The target is a flavodoxin-like domain-containing protein from Lactococcus.

Target sequence: MKYAVRYASRGGNTKAVAEVIADKVGVKALHAYEPITEEVDVLFVGGGVLFNSPTKELKEFLASLDGTKVKEIVAFSTAEFSGATIKKIEAAAKEKGIKVNSESLLLKLSYQGFSLFAPAGGDLKENQVKEVKSFVDKIVGE

Starting binder: PSAEERRARRIYKAGLQRVYDKYKDDREALLDILEEHAEAAGLFLTRDELDEVIENIKEMLASNF

Predicted structure:
């Protein structure tokens, strides 16, 4: 089983999730700037949310994705409320004929009151790491 | 969604509405405020990206997100 992990993260939260996933499946988490050049059985794709929308880098990665190289996509995201990035990932996979796993991960961030932009994050709490690992276990059949 | 999550969304939408209403008639001022707050949060967005952010804000305010 060949795994790959790609993420687009401006605030660091989604990168931290991608790194836990990648470590658990034995690969390196790569930024979405890195194209998929070899066949992959399961691609984990994740991104953050900026005003109820995926980031530009993630949109560009999804548009460039070669559906003949990826058998299945698993979506993940971090956000206070919005699953918009997961929906975009899953729609893009479907459009390209890639199987979409029924399991996805929206790691909910704590809401701290109103701000236009969330402060940069990065480190996951212990319970968040456990939530990510449990998610991966569901995907890999453990 | 939980009651807590629904309350957080309402507070966020109300705050976003207040900022938009304050600057909606002065797009350059809105771009400047967004750029300033993004930079304070460690995000370095281009003017084209900030223009897209404004359109996303308008869509959020018009919807029941």
């Amino acid at each position: 089983m060949k795994y790959a992990v790609r993420y687009a993260s401006r605030g660091g939260n989604t990168k931290a999730v991608a790194e836990v996933i990648a470590d658990k499946v034995g690969v390196k988490a790569l930024h979405a700037y890195e194209p998929i050049t070899e066949e992959v059985d399961v691609l984990f794709v994740g991104g953050g949310v900026l005003f109820n929308s995926p980031t530009k880098e993630l949109k560009e990665f999804l548009a460039s994705l070669d559906g003949t190289k990826v058998k299945e996509i698993v979506a993940f995201s971090t956000a206070e409320f919005s699953g918009a990035t997961i929906k975009k990932i899953e729609a893009a996979a479907k459009e390209k004929g890639i199987k979409v796993n029924s399991e996805s991960l929206l790691l909910k961030l704590s809401y701290q009151g109103f701000s236009l932009f969330a402060p940069a994050g990065g480190d996951l709490k212990e319970n968040q790491v456990k939530e990510v690992k449990s998610f991966v276990d569901k995907i890999v059949g453990e | 969604p939980s009651a807590e999550e629904r309350r957080a969304r309402r507070i966020y939408k109300a705050g976003l509405q207040r900022v938009y209403d304050k600057y909606k008639d002065d797009r350059e001022a809105l771009l400047d405020i967004l750029e300033e707050h993004a930079e304070a949060a460690g995000l370095f967005l281009t003017r084209d990206e900030l223009d897209e952010v404004i359109e996303n804000i308008k869509e959020m305010l018009a919807s029941n997100f």

Every structure and binding effect described here was computed, and none was measured.

## Variant 1: L45→F

The swap L45→F, in the binder's loop between helices 2 and 3, outperformed the starting design in silico. Leucine had rested against the target's R10 and F117. Phenylalanine kept both and also reached target L50, while the backbone of neighboring binder F44 gained a hydrogen bond to R10. The broad ring probably covered this patch more fully. This variant became the baseline, the design on which further swaps were made.

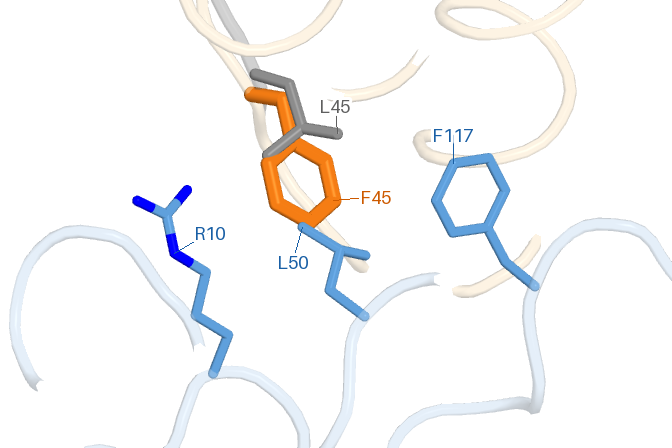
L45→F, with the old side chain in gray, the new one in orange, and target R10, L50 and F117 in blue. In every panel, a dashed line is a polar contact in that particular model; the description keeps to bonds found in a majority of the models.

## Variant 2: I57→F

In binder helix 3, I57→F had a negative predicted effect. Both side chains lay against target F51, so the ring found no new partner, and binder E5 and A41 lost touch with target F81 and F117, respectively. The extra bulk may have shifted the binder's seating.

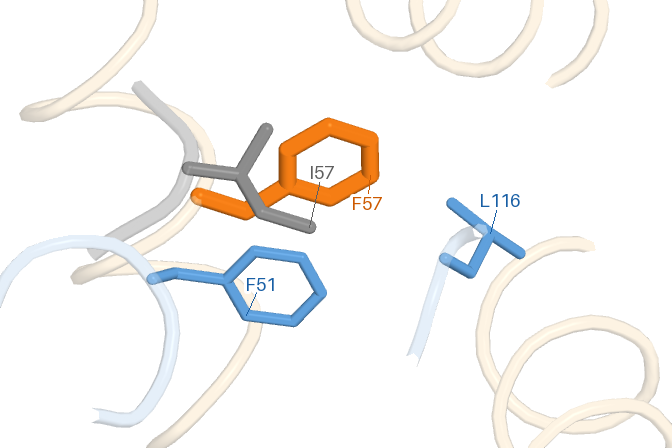
I57→F beside target F51 and L116.

## Variant 3: L50→Y

Swapping the binder's own L50→Y, also in helix 3, gave a variant that was far inferior by the score. Leucine had only grazed target F117, and with tyrosine the binder could not be placed reliably on the target. A larger ring with a polar tip might have disturbed the binder's internal packing.

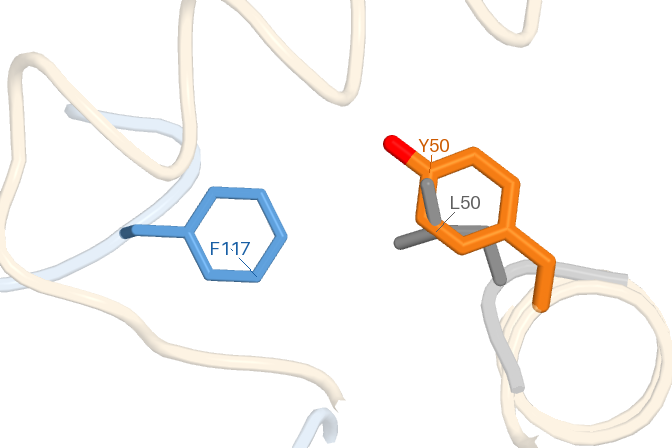
L50→Y near target F117, with the variant overlaid on the earlier design's pose.

## Variant 4: L43→V

The predicted effect of L43→V, in the binder's loop, was positive. Leucine had touched target R10 and F117, whereas valine kept only F117. Binder N56 also lost a hydrogen bond to the backbone of target L50. Those losses do not explain the gain, but a shorter side chain may have let the loop settle more comfortably. V43 joined F45 in the baseline.

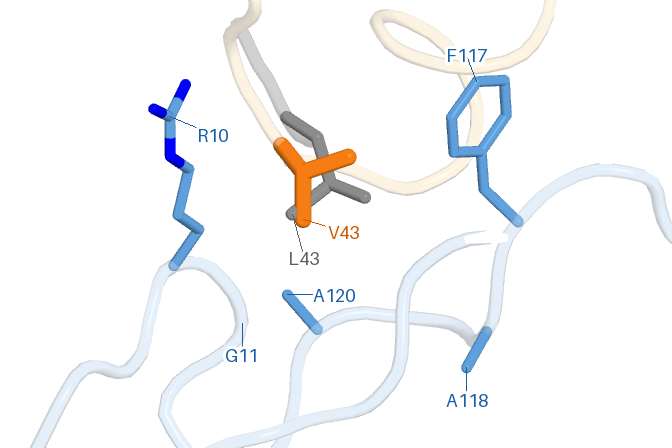
L43→V among target R10, G11, F117, A118 and A120.

## Variant 5: F45→V

With F45→V in the same loop, the binder underperformed the baseline in silico. Valine still met target L50 but no longer reached R10 or F117, and binder L34 and V43 also came away from F117. Position 45 apparently needed enough bulk to span the patch.

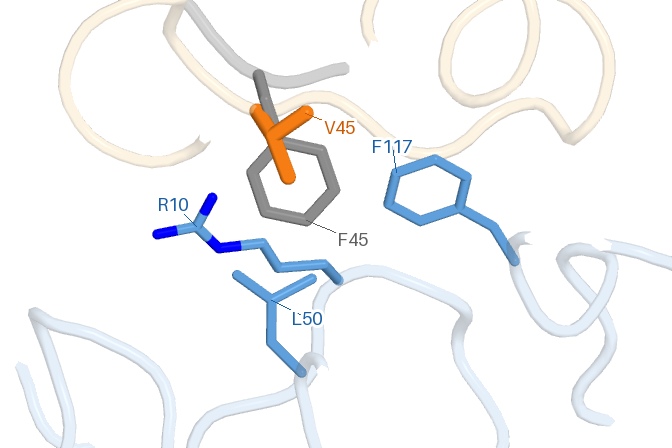
F45→V with target R10, L50 and F117.

## Variant 6: V19→I

V19→I, in binder helix 1, was far superior by the score. In the baseline, valine had touched only target F114, and isoleucine extended that contact to L116. Elsewhere, binder A8 met target E80, while binder L34 left target L116 and F117. One extra carbon seems to have improved the fit against these hydrophobic side chains, and I19 was carried into the baseline.

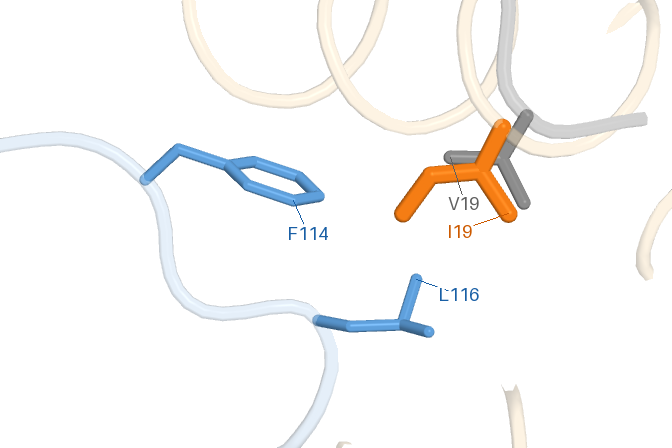
V19→I next to target F114 and L116.

## Variant 7: L30→W

In binder helix 2, L30→W had a strongly negative predicted effect. Neither residue made lasting contact with the target, so the cost was probably indirect. Among other shifts, binder Y12 lost both its packing against target L116 and its hydrogen bond to that residue's backbone. Accommodating tryptophan may have moved the binder's helices.

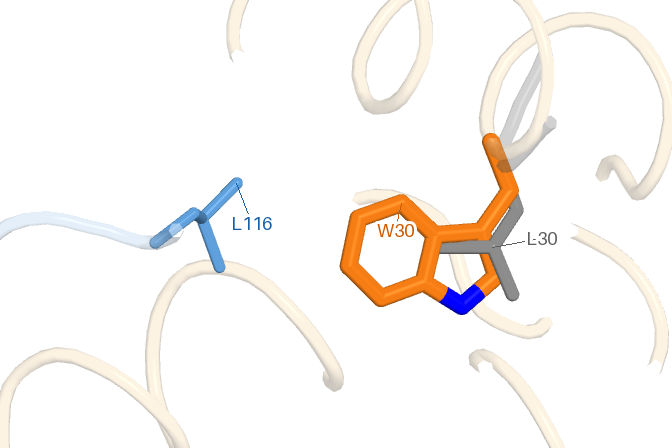
L30→W shown with target L116.

## Variant 8: E49→L

The helix 3 swap E49→L underperformed by a wide margin in silico. The binder's glutamate had formed a salt bridge with target R10, although it also sat near the negatively charged target E57. Leucine yielded no dependable model of the complex. Losing the bridge plausibly cost more than removing the repulsion saved.

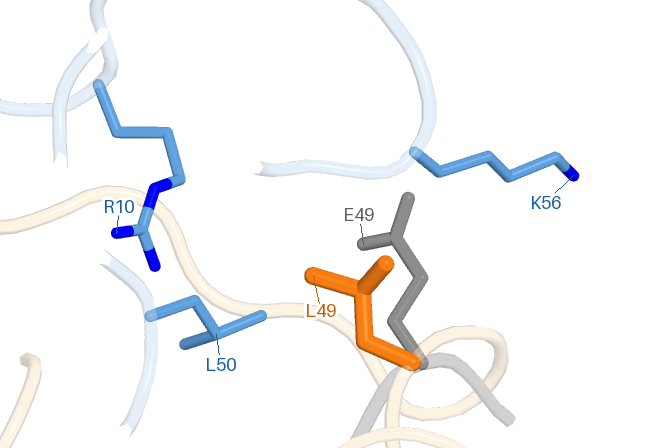
E49→L near target R10, L50 and K56.

## Variant 9: E49→D

At the same binder position, E49→D was far inferior to the baseline by the score. Aspartate kept the salt bridge to target R10 and was no longer close to target E57, but binder F45 lost its contacts with target R10 and L50. Making the bridge with a shorter side chain may have distorted the neighboring packing, which suggests that reach mattered as well as charge.

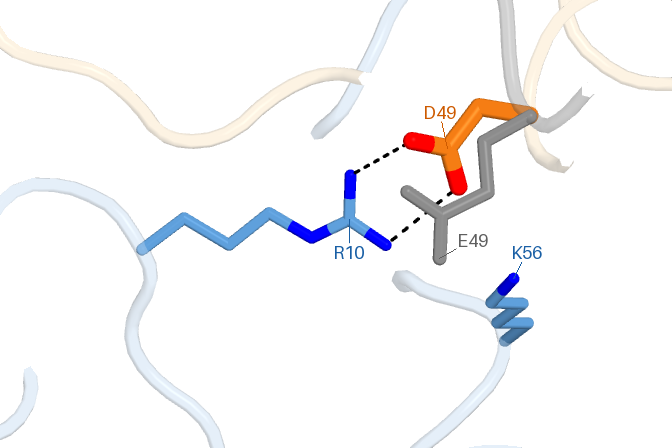
E49→D with target R10 and K56.

## Variant 10: H37→Q

The predicted effect of H37→Q, in binder helix 2, was negative. Like histidine, glutamine lay against target L116 and F117, and binder L34 regained contact with F117. The contacts leave the result unexplained, though a flat ring may suit this surface better than a flexible amide.

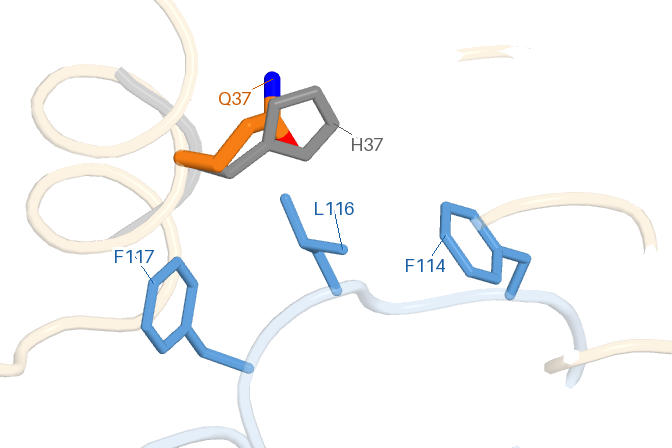
H37→Q beside target F114, L116 and F117.

## Variant 11: G15→R

G15→R, in binder helix 1, underperformed in silico. Glycine had scarcely reached target F114, whereas arginine leaned on it and hydrogen-bonded to its backbone. However, binder Y12 and I19 both lost their hold on F114. The long side chain appears to have displaced more useful hydrophobic packing.

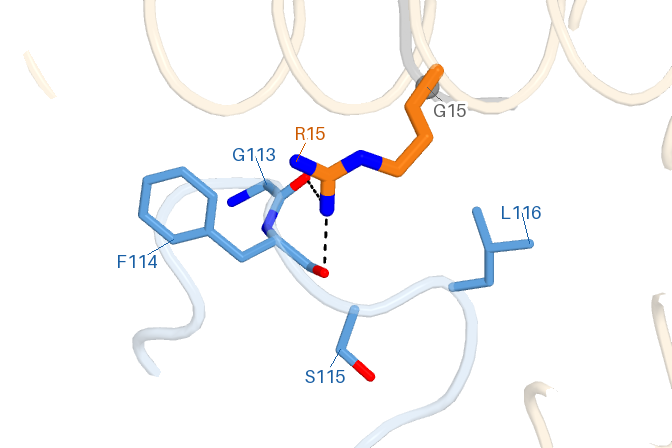
G15→R alongside target G113, F114, S115 and L116.

## Variant 12: V43→Y

Back in the binder's loop, V43→Y was far inferior by the score. Valine had touched only target F117. Tyrosine added target R10, G11, A118 and A120, with a hydrogen bond to the A118 backbone. Meanwhile, binder A8, Y12 and L50 lost their packing against target E80, L116 and F117, respectively. The ring probably won its local contacts at the expense of the overall fit.

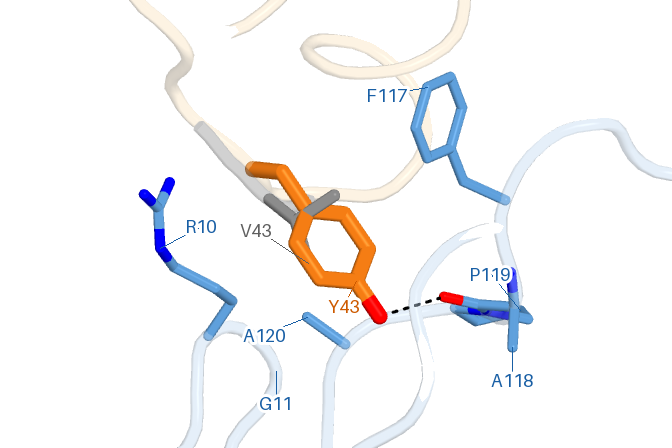
V43→Y among target R10, G11, F117, A118, P119 and A120.

## Variant 13: I57→Y

I57→Y, in binder helix 3, had a large negative predicted effect. Isoleucine had sat against target F51, while the tyrosine variant's placement was too uncertain for its contacts to be read. Together with the phenylalanine result, this suggested that position 57 suited a compact aliphatic side chain better than an aromatic one.

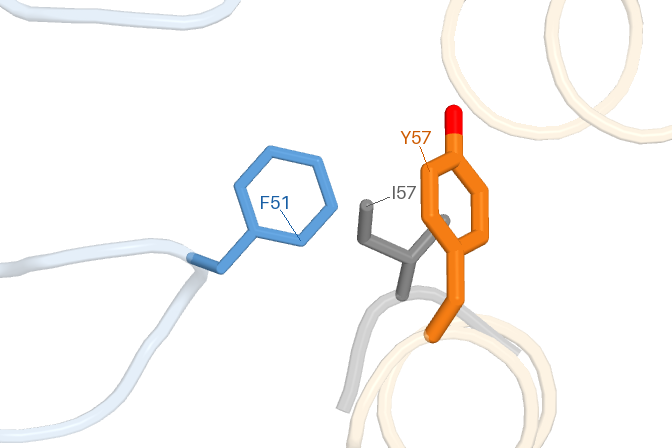
I57→Y near target F51.

## Variant 14: R9→F

A binder carrying R9→F in helix 1 was inferior by the score. Phenylalanine rested on target F81, just as arginine had. Binder L16 picked up target F51 and L116, but binder I11 and I19 lost target F114, and binder A8 traded target E80 for F81. Pairing the rings may have drawn the helix into a less favorable position.

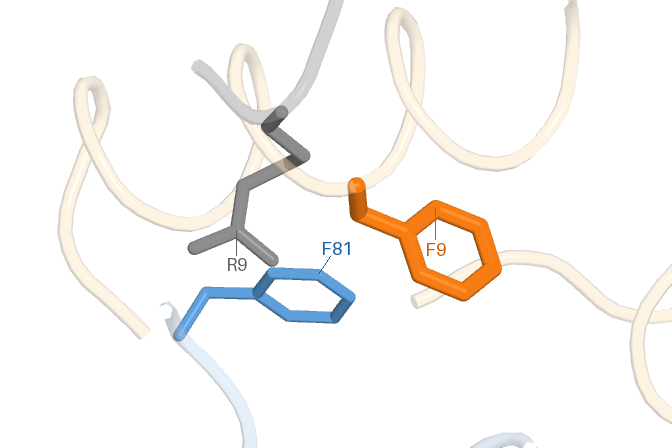
R9→F next to target F81.

## Variant 15: F45→Y

The loop swap F45→Y performed about level with the baseline in silico. Tyrosine covered the same target residues, R10, L50 and F117, and binder V43 gained a contact with target A120. The ring seemed to be what counted, with the hydroxyl making little difference. The baseline kept F45.

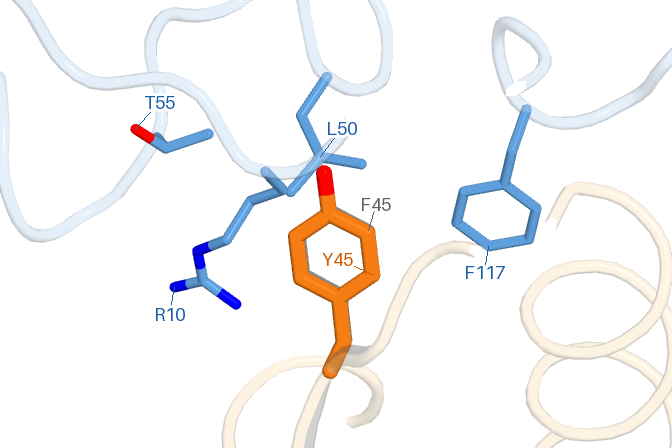
F45→Y with target R10, L50, T55 and F117.

## Variant 16: H37→D

In binder helix 2, H37→D greatly underperformed in silico. Aspartate still touched target L116 and F117, but binder Y12 lost its packing on L116 and its hydrogen bond to that backbone. A charge is costly to bury against hydrophobic side chains, which could explain why aspartate fared worse than neutral glutamine.

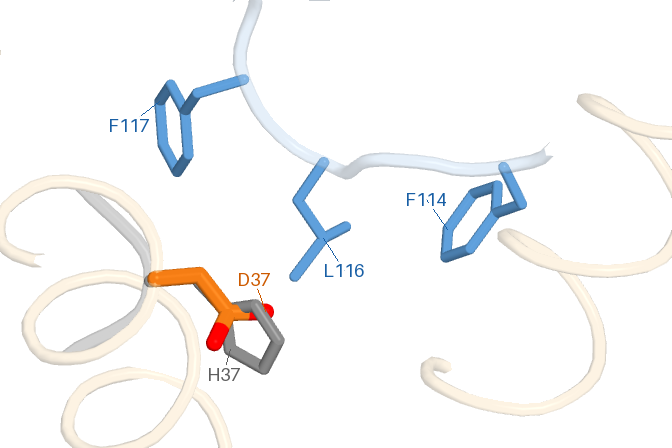
H37→D beside target F114, L116 and F117.

## Variant 17: V43→L

V43→L restored the binder's original loop residue, and the predicted effect was strongly negative. Leucine reached target R10 and A120 as well as F117, while binder A8 and I11 lost target E80 and F114, respectively. As with tyrosine, a bigger residue here gained contacts nearby and seemed to unsettle helix 1.

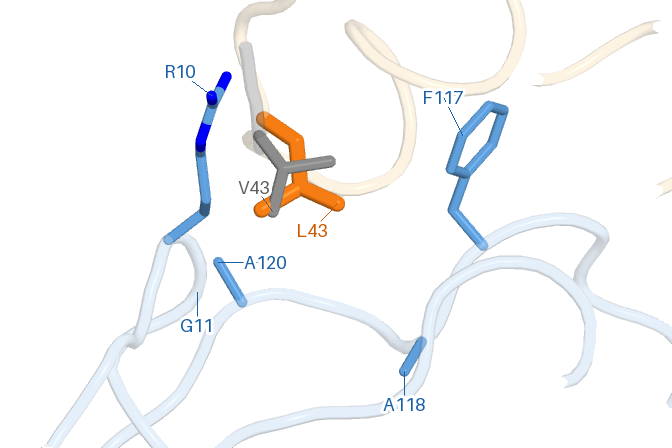
V43→L among target R10, G11, F117, A118 and A120.

## The final design

The best design was variant 6, combining V19→I + L43→V + L45→F. It was far superior to the starting binder by the score, and its interface was predicted with confidence.

Final binder: PSAEERRARRIYKAGLQRIYDKYKDDREALLDILEEHAEAAGVFFTRDELDEVIENIKEMLASNF

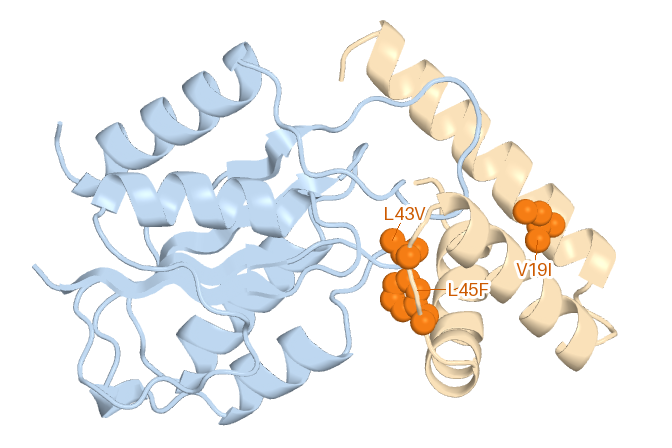
The final complex, with the target in pale blue, the binder in pale orange, and the side chains changed by V19→I + L43→V + L45→F as orange spheres.

## What this target wants

The predictions favored a binder that covered the target's hydrophobic loop residues with closely sized side chains. Target F114 and L116 were met by binder Y12 and I19, with isoleucine much preferred to valine. Around target F117, the favored binder residues were histidine at 37, a small valine at 43, and phenylalanine or tyrosine at 45, whose ring also spanned target R10 and L50. R10 was best paired with glutamate at binder position 49. Target F51 lay against binder V53, N56, I57 and M60, with isoleucine preferred at 57.

The same predictions argued against aromatic swaps at binder positions 9, 30, 50 and 57, arginine at 15, and glutamine or aspartate at 37. They also disfavored enlarging 43, shrinking 45, and shortening or removing the acid at 49. Extra contacts alone were a poor guide to predicted binding, because several swaps that added them also loosened the existing packing on target F114, L116 or F117.